Client: Which surface of the target does this nanobody cover?

Consultant: It covers a loop and the neighbouring helices on a helix-turn-helix domain from Faecalicoccus pleomorphus. All structures and outcomes here are computed predictions, with no binding measurements behind them.

Client: The target sequence is: MLLNIDKKETGKQIRRIMDEKGYTCKDIQNYLSLSCVQTVYRWLDGTNLPTLDNLYALSKLMGKPLDAFVVGVYAPDYPSIHIKEKQIQFYYA

The starting nanobody, our first parent, is: QVQLQESGGGLVQAGGSLRLSCAASAAISSFYRMGWYRQAPGKERAAAAAASRYGPGGAADSVKGRFTISRDNAKNTVYLQMNSLKPEDTAVYYCAADLDLYGDTKYWGQGTQVTVSS

Predicted complex (target, then binder):
């Protein structure tokens, strides 16, 4: 079973750490030398994940281990095999 | 327009303490972050301490353990307690407020001089 990163929950966790430590999105943009601050917005709203390099920089800036930012998730649990006999999808969590 | 007014600066001997105050013309609970910045002669303005309304904040490494930021929402005021002052802490200290998480709207005070004599 393959774990993946939950983009939405990871964005929320990044926001929670920013709130705890007192950082704005512009602070993040400046520290990481990002070309536009919208990159940070897309992390926080769960549209994109930071790259590994960006996570490393966030870890150094905010004084948290790299894995403190990342939230994992199991694959979605799909209901019932009773959804049409010709089409059965079954995903393990 | 938000106005910020610093007070409490002055001349102090090394090893001494000062408490800076920053009174805001709007409720400080409405700002995402309040902070203190300082600018020594010939240097760039740098953060000294800051706190969002959601956490205790922190201080820059150069002053960690000596400077503490605090908020009094009832008095609409943010404080910077500066202990164990050193001559290198001599600077103009500015209060700043960030309206929201994004950092697009920032308000500054006029600054207050802190001079630490050896």

Numbering runs sequentially along each chain, without an antibody scheme. What does the nanobody mutation D98->Q do?

Consultant: D98, in CDR3, rests against target T24. Predicted affinity is far lower, and the mutant has no reliable binding pose. The longer glutamine may fit poorly, or the lost charge may matter.

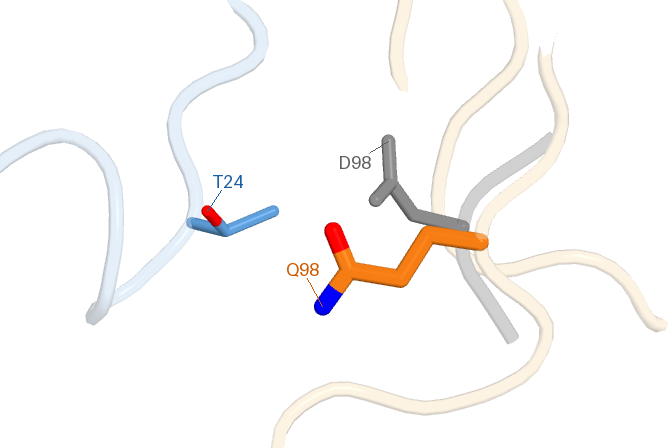
D98->Q overlaid on the parent's pose near target T24, with the old side chain gray, the new one orange and target residues blue. Here and below, any dashes link polar atoms that lie close in one sampled model; only those that persist from model to model count as bonds in the text.

Client: And R33->L with Y102->S?

Consultant: R33, in CDR1, hydrogen-bonds to the target's G22 backbone and forms a salt bridge with D27. Y102, in CDR3, pairs backbones with target K26 and touches Y41. The mutant underperforms badly in silico and cannot be placed with confidence. Leucine can make neither of arginine's polar contacts, a plausible cause, though the mutations are not separated.

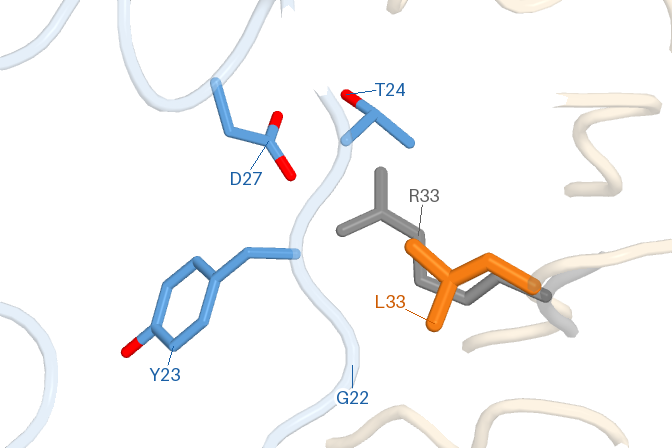
R33->L on the parent's pose, with target G22, Y23, T24 and D27.

Client: What about G55->N with Y102->V?

Consultant: G55, in CDR2, grazes target D19 and E20, while Y102 meets target K26 and Y41. This is expected to be a much weaker binder. Its pose is uncertain, so contacts cannot tell us which mutation is responsible.

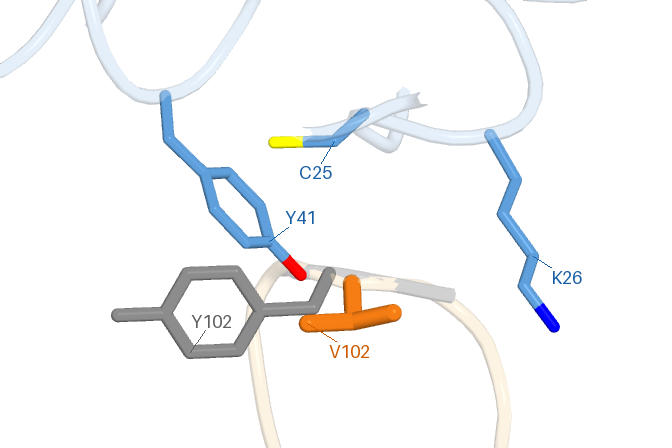
Y102->V beside target C25, K26 and Y41.

Client: How do Y32->F, Y54->L and D98->S fare together?

Consultant: Y32, in CDR1, lies against target D19 and T24, hydrogen-bonding to D19 and the Y23 backbone. Y54, in CDR2, also touches target D19, and D98 touches T24. Predicted affinity falls steeply, with no dependable pose. Losing the Y32 hydroxyl may cost hydrogen bonds, but any of the three could contribute.

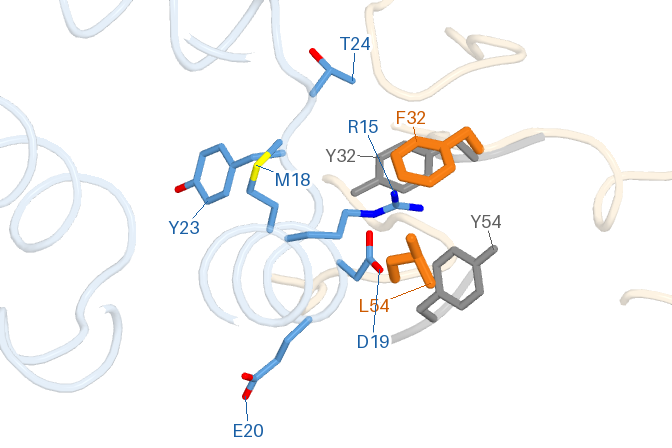
Y32->F and Y54->L on the parent's pose, near target D19, E20, Y23 and T24.

Client: And Y32->V, L101->F and Y102->R?

Consultant: L101, in CDR3, nestles against target R15, M18 and C25, pairing backbones with C25. Y32 bonds to target D19 and Y23, and Y102 meets K26 and Y41. In silico, the mutant greatly underperforms, and no convincing complex forms. Valine lacks the reach and hydroxyl of Y32, which is one possible reason.

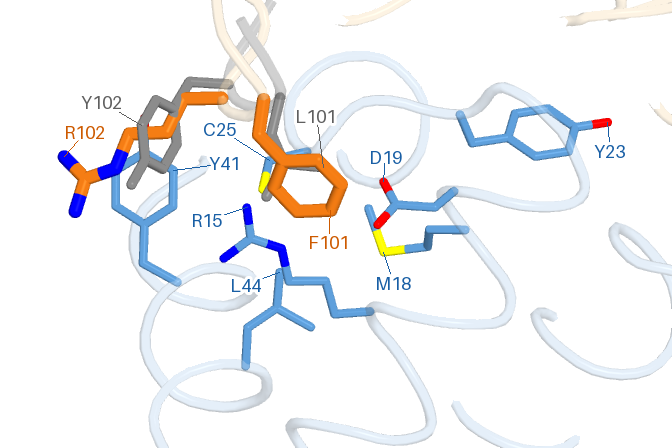
L101->F and Y102->R among target R15, M18, C25, Y41 and L44.

Client: What happens with G103->P and D104->L?

Consultant: Both are in CDR3, where G103 brushes target T24 and K26, and D104 forms a salt bridge with that lysine. A far weaker binder is expected, with no trustworthy pose. Leucine cannot pair with the charge, and proline may distort the loop.

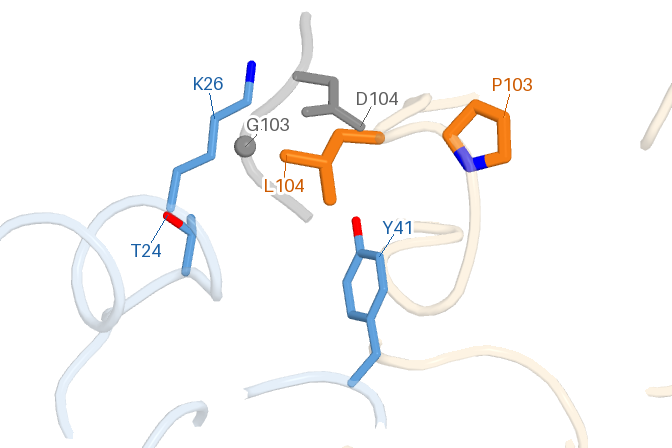
G103->P and D104->L near target T24, K26 and Y41.

Client: How about Y54->F with L101->Y?

Consultant: Y54 touches target D19, and L101 touches R15, M18 and C25. Predicted affinity is higher, and this mutant becomes the parent. F54 still rests on target D19. Y101 keeps the target's R15 and C25, including the backbone bond, and trades M18 for L44. Its longer side chain may bridge the helices better, though the credit cannot be divided between the mutations.

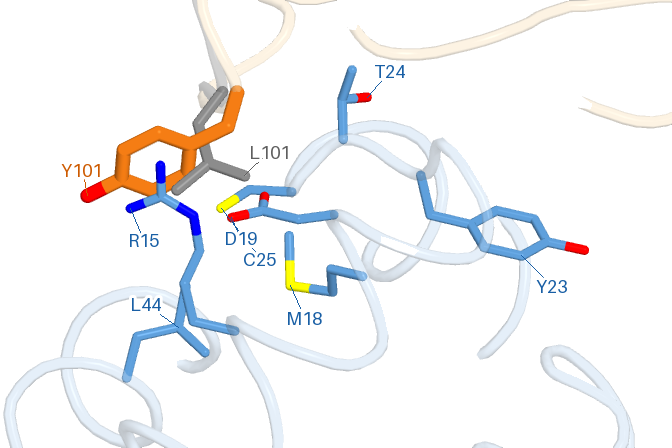
L101->Y among target R15, M18, C25 and L44.

Client: What do F54->R, P56->S and T105->F do?

Consultant: F54 leans on target D19, P56 in CDR2 skims target E20, and T105 in CDR3 has no consistent contact. The mutant underperforms heavily in silico and finds no reliable pose. Arginine might seem suited to these acidic residues, but losing the ring or the proline's rigidity could unsettle CDR2.

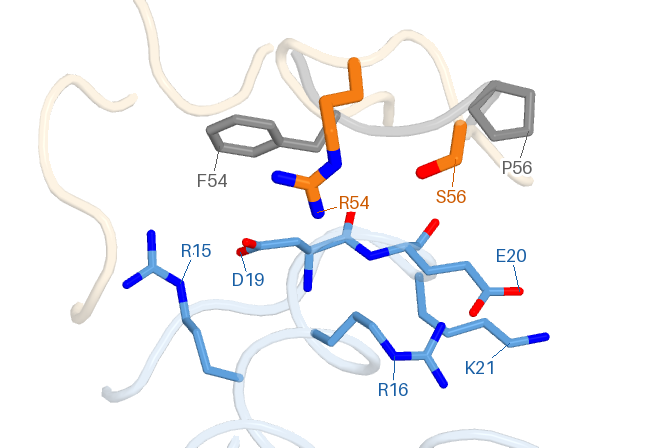
F54->R and P56->S on the parent's pose, near target R16, D19, E20 and K21.

Client: And D100->T alone?

Consultant: D100, in CDR3, only grazes target T24. The mutant is expected to be a stronger binder and is carried forward as the parent. T100 makes equally little contact, but elsewhere nanobody S52 settles against target D19, G57 pairs backbones with target E20, and D104 loses its salt bridge to target K26. The benefit is probably indirect, perhaps a shift in how the nanobody sits.

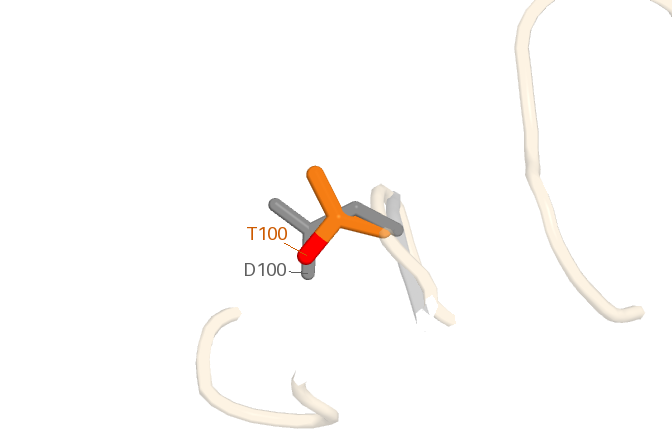
D100->T, with no target residue near enough to draw.

Client: What about Y32->R, R33->M and D98->W?

Consultant: On the target, Y32 bonds to D19 and Y23, R33 bonds to G22 and D27, and D98 touches T24. Predicted affinity is much lower, and the pose is unresolved. Replacing all three probably dismantles the polar network around the target's loop.

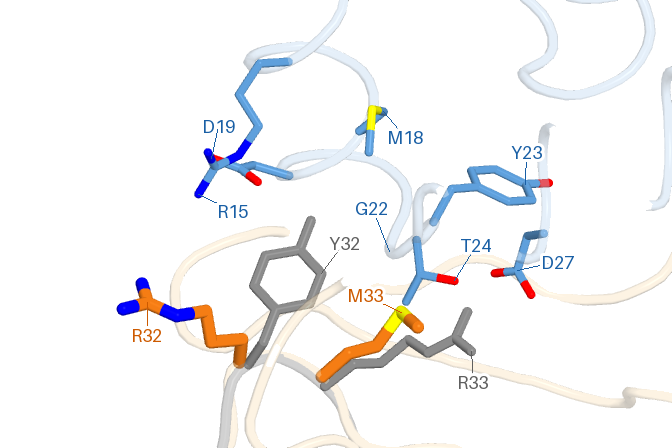
Y32->R and R33->M on the parent's pose, with target D19, G22, Y23, T24 and D27.

Client: And Y32->F, A51->Y and Y102->F?

Consultant: Y32 bonds to target D19 and Y23, A51 in CDR2 just reaches target G22, and Y102 meets target K26 and Y41. This mutant underperforms by a wide margin in silico, without a credible pose. The missing Y32 hydroxyl or crowding at position 51 could explain it, but neither is isolated.

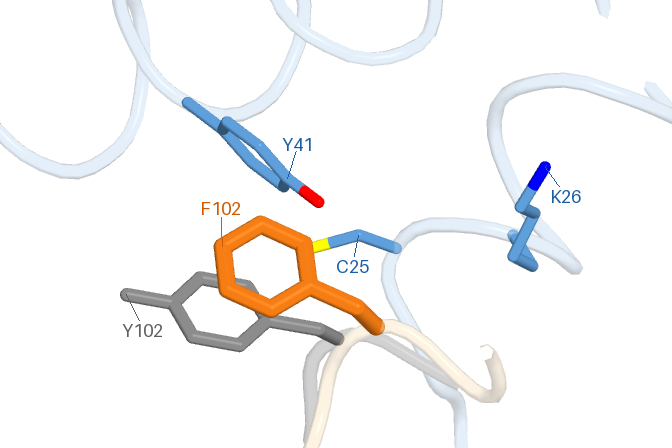
Y102->F on the parent's pose, beside target C25, K26 and Y41.

Client: What does G103->L do by itself?

Consultant: G103 has only glancing contact with target T24 and K26. Predicted affinity drops sharply, and no clear pose emerges. Glycine may permit a backbone turn or a close approach that leucine prevents, so a residue can matter while touching very little.

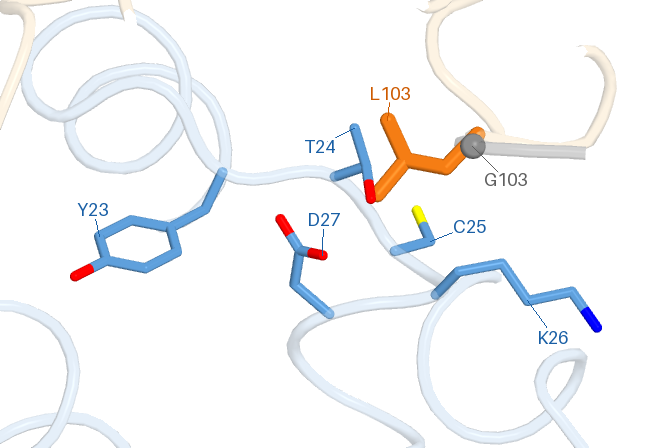
G103->L on the parent's pose, near target T24, C25, K26 and D27.

Client: How do S52->L, T100->D and Y102->T fare?

Consultant: S52, in CDR2, touches target D19 and bonds to its backbone. T100 grazes target T24, and Y102 meets K26 and Y41. The mutant outperforms in silico and becomes the parent, with aspartate restored at 100.

L52 now lies against target K21 and G22, while D100 still hardly reaches T24. T102 keeps the backbone bond to target K26 but leaves Y41. Nanobody D104 regains its K26 salt bridge and hydrogen-bonds to Y41, and Y32 adds packing against target Y23. In exchange, R33 loses its packing against target G22, and G57 its bond to target E20. The smaller T102 may give D104 room, though no mutation can be credited alone.

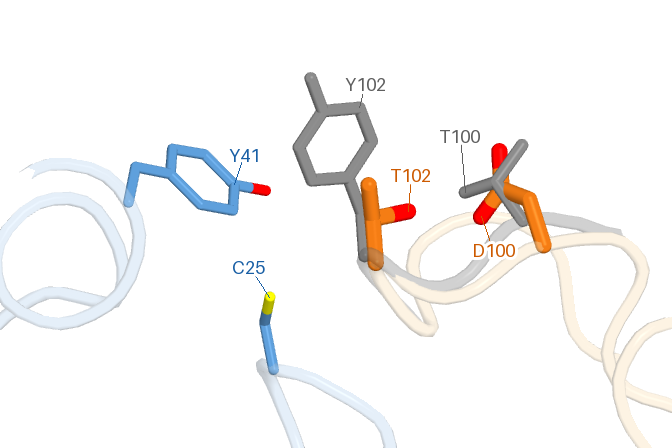
Y102->T and T100->D with target C25 and Y41.

Client: And Y101->F?

Consultant: Y101 contacts target R15, C25 and L44 and pairs backbones with C25. The mutant is expected to be a much weaker binder. F101 keeps all those contacts, so they do not explain the result. The hydroxyl appears to matter, perhaps because a polar tip suits this spot better than a bare ring.

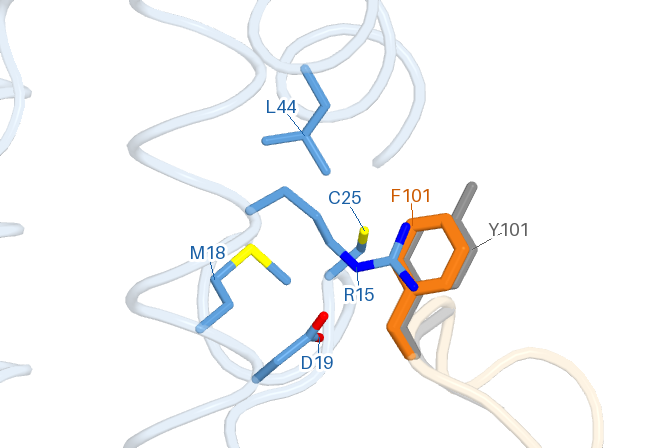
Y101->F among target R15, M18, C25 and L44.

Client: What about Y32->H with D104->W?

Consultant: Y32 now hydrogen-bonds to target D19 and the backbones of M18, D19 and Y23, while lying against D19, Y23 and T24. D104 engages target K26 and Y41. Predicted affinity is lower. H32 retains only the D19 packing and the Y23 bond. W104 still bonds to Y41 and touches K26, without a salt bridge. Fewer polar contacts at either position could account for the decline.

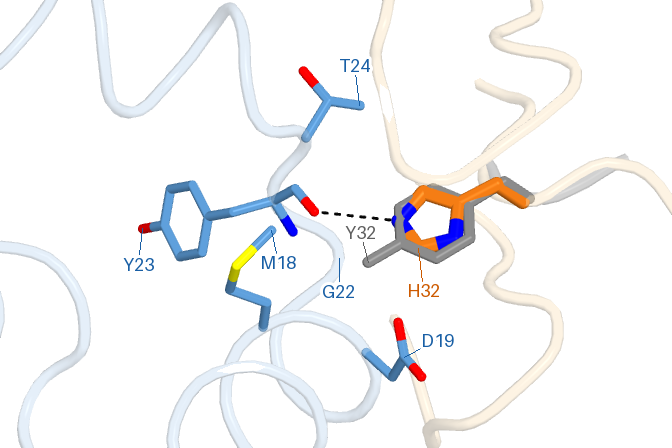
Y32->H beside target M18, D19, Y23 and T24.

Client: And L52->S with Y101->P?

Consultant: L52 covers target K21 and G22, and Y101 covers R15, C25 and L44. The mutant underperforms severely in silico. S52 recovers its bond to the target's D19 backbone, while P101 keeps only the backbone bond to C25. Lost packing at both positions is the likely cost.

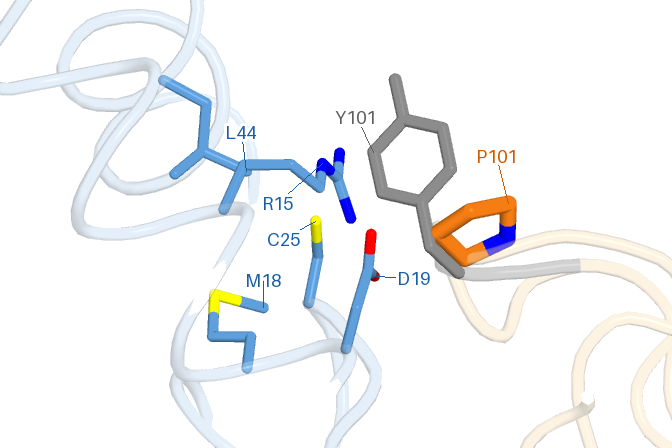
Y101->P near target R15, M18, C25 and L44.

Client: What happens with R33->N and G55->N?

Consultant: R33 bonds to the target's G22 backbone and pairs with D27, while G55 skims target D19 and E20. Predicted affinity is far lower. N33 keeps the G22 bond but loses the salt bridge, and N55 lightly touches target E20, K21 and G22. Nanobody L52 and F54 lose their packing, and D98 sits close to target D27. This suggests that R33 helps offset two negative charges, while asparagine at 55 may displace CDR2.

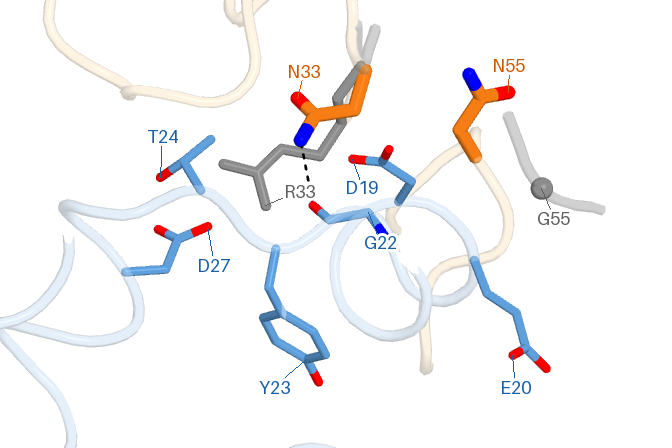
R33->N and G55->N with target D19, E20, G22 and D27.

Client: How about R33->K, D98->M and G103->D?

Consultant: On the target, R33 holds G22 and D27, D98 touches T24, and G103 brushes T24 and K26. A much weaker binder is expected, and its placement is uncertain. Lysine preserves the charge, but it may not reproduce arginine's hydrogen bonds, and the other two positions already look sensitive from their single mutations.

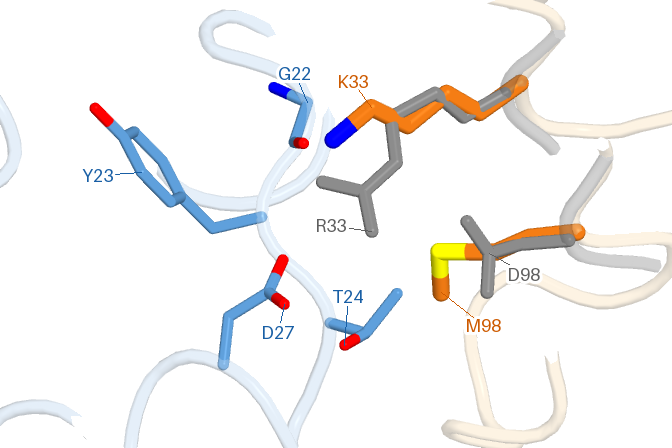
R33->K and D98->M on the parent's pose, near target G22, Y23, T24 and D27.

Client: And L52->F with Y101->N?

Consultant: L52 rests on target K21 and G22, and Y101 on R15, C25 and L44. In silico, this mutant greatly underperforms. F52 keeps the same partners, whereas N101 retains the C25 backbone bond but packs only against target M18. Nanobody Y32 also loses its bond to the target's D19 backbone, and D104 its bond to Y41. Removing the large ring at 101 seems the likelier cause.

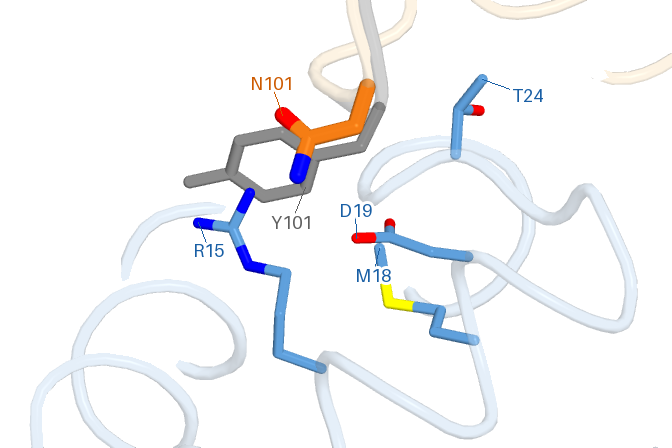
Y101->N with the parent laid onto the mutant's pose, near target R15, M18, D19 and T24.

Client: Which design is best overall?

Consultant: It is the parent carrying S52->L, Y54->F, L101->Y and Y102->T, with D100->T gained and then reversed. Its predicted affinity is far higher than the starting nanobody's, and its interface is modelled with confidence.

Its sequence is: QVQLQESGGGLVQAGGSLRLSCAASAAISSFYRMGWYRQAPGKERAAAAAALRFGPGGAADSVKGRFTISRDNAKNTVYLQMNSLKPEDTAVYYCAADLDYTGDTKYWGQGTQVTVSS

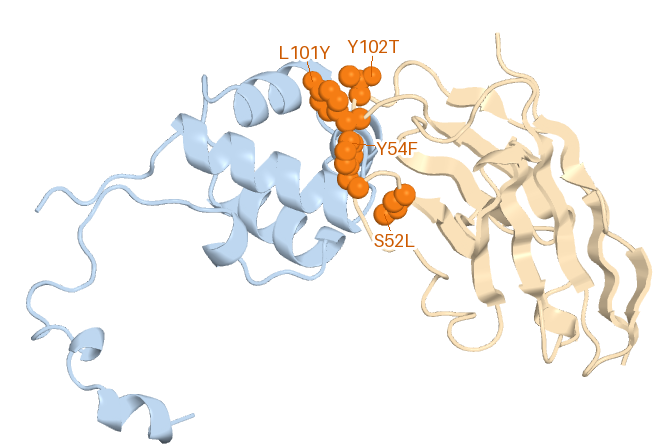
The whole final complex, with the target pale blue, the nanobody pale orange and side chains that differ from the start as orange spheres.

Client: So what does this target want from a binder?

Consultant: The predictions favor a polar grip on its loop, with packing on either side. In CDR1, that means tyrosine at 32 for target D19 and the nearby backbone, and arginine at 33 for target G22 and D27. In CDR3, they favor tyrosine at 101, hydroxyl included, across target R15, C25 and L44, with the backbones of 101 and 102 paired to target C25 and K26. Aspartate suits 98, beside target T24, and 104, facing target K26 and Y41. Leucine at 52 and phenylalanine at 54 supply packing, and threonine is enough at 102, although these three are supported only in combinations.

The clearest things to avoid are glutamine at 98, phenylalanine at 101 and a bulky replacement for glycine at 103. The combined mutants also argue against shrinking 101 or giving up the polar contacts of nanobody Y32 and R33.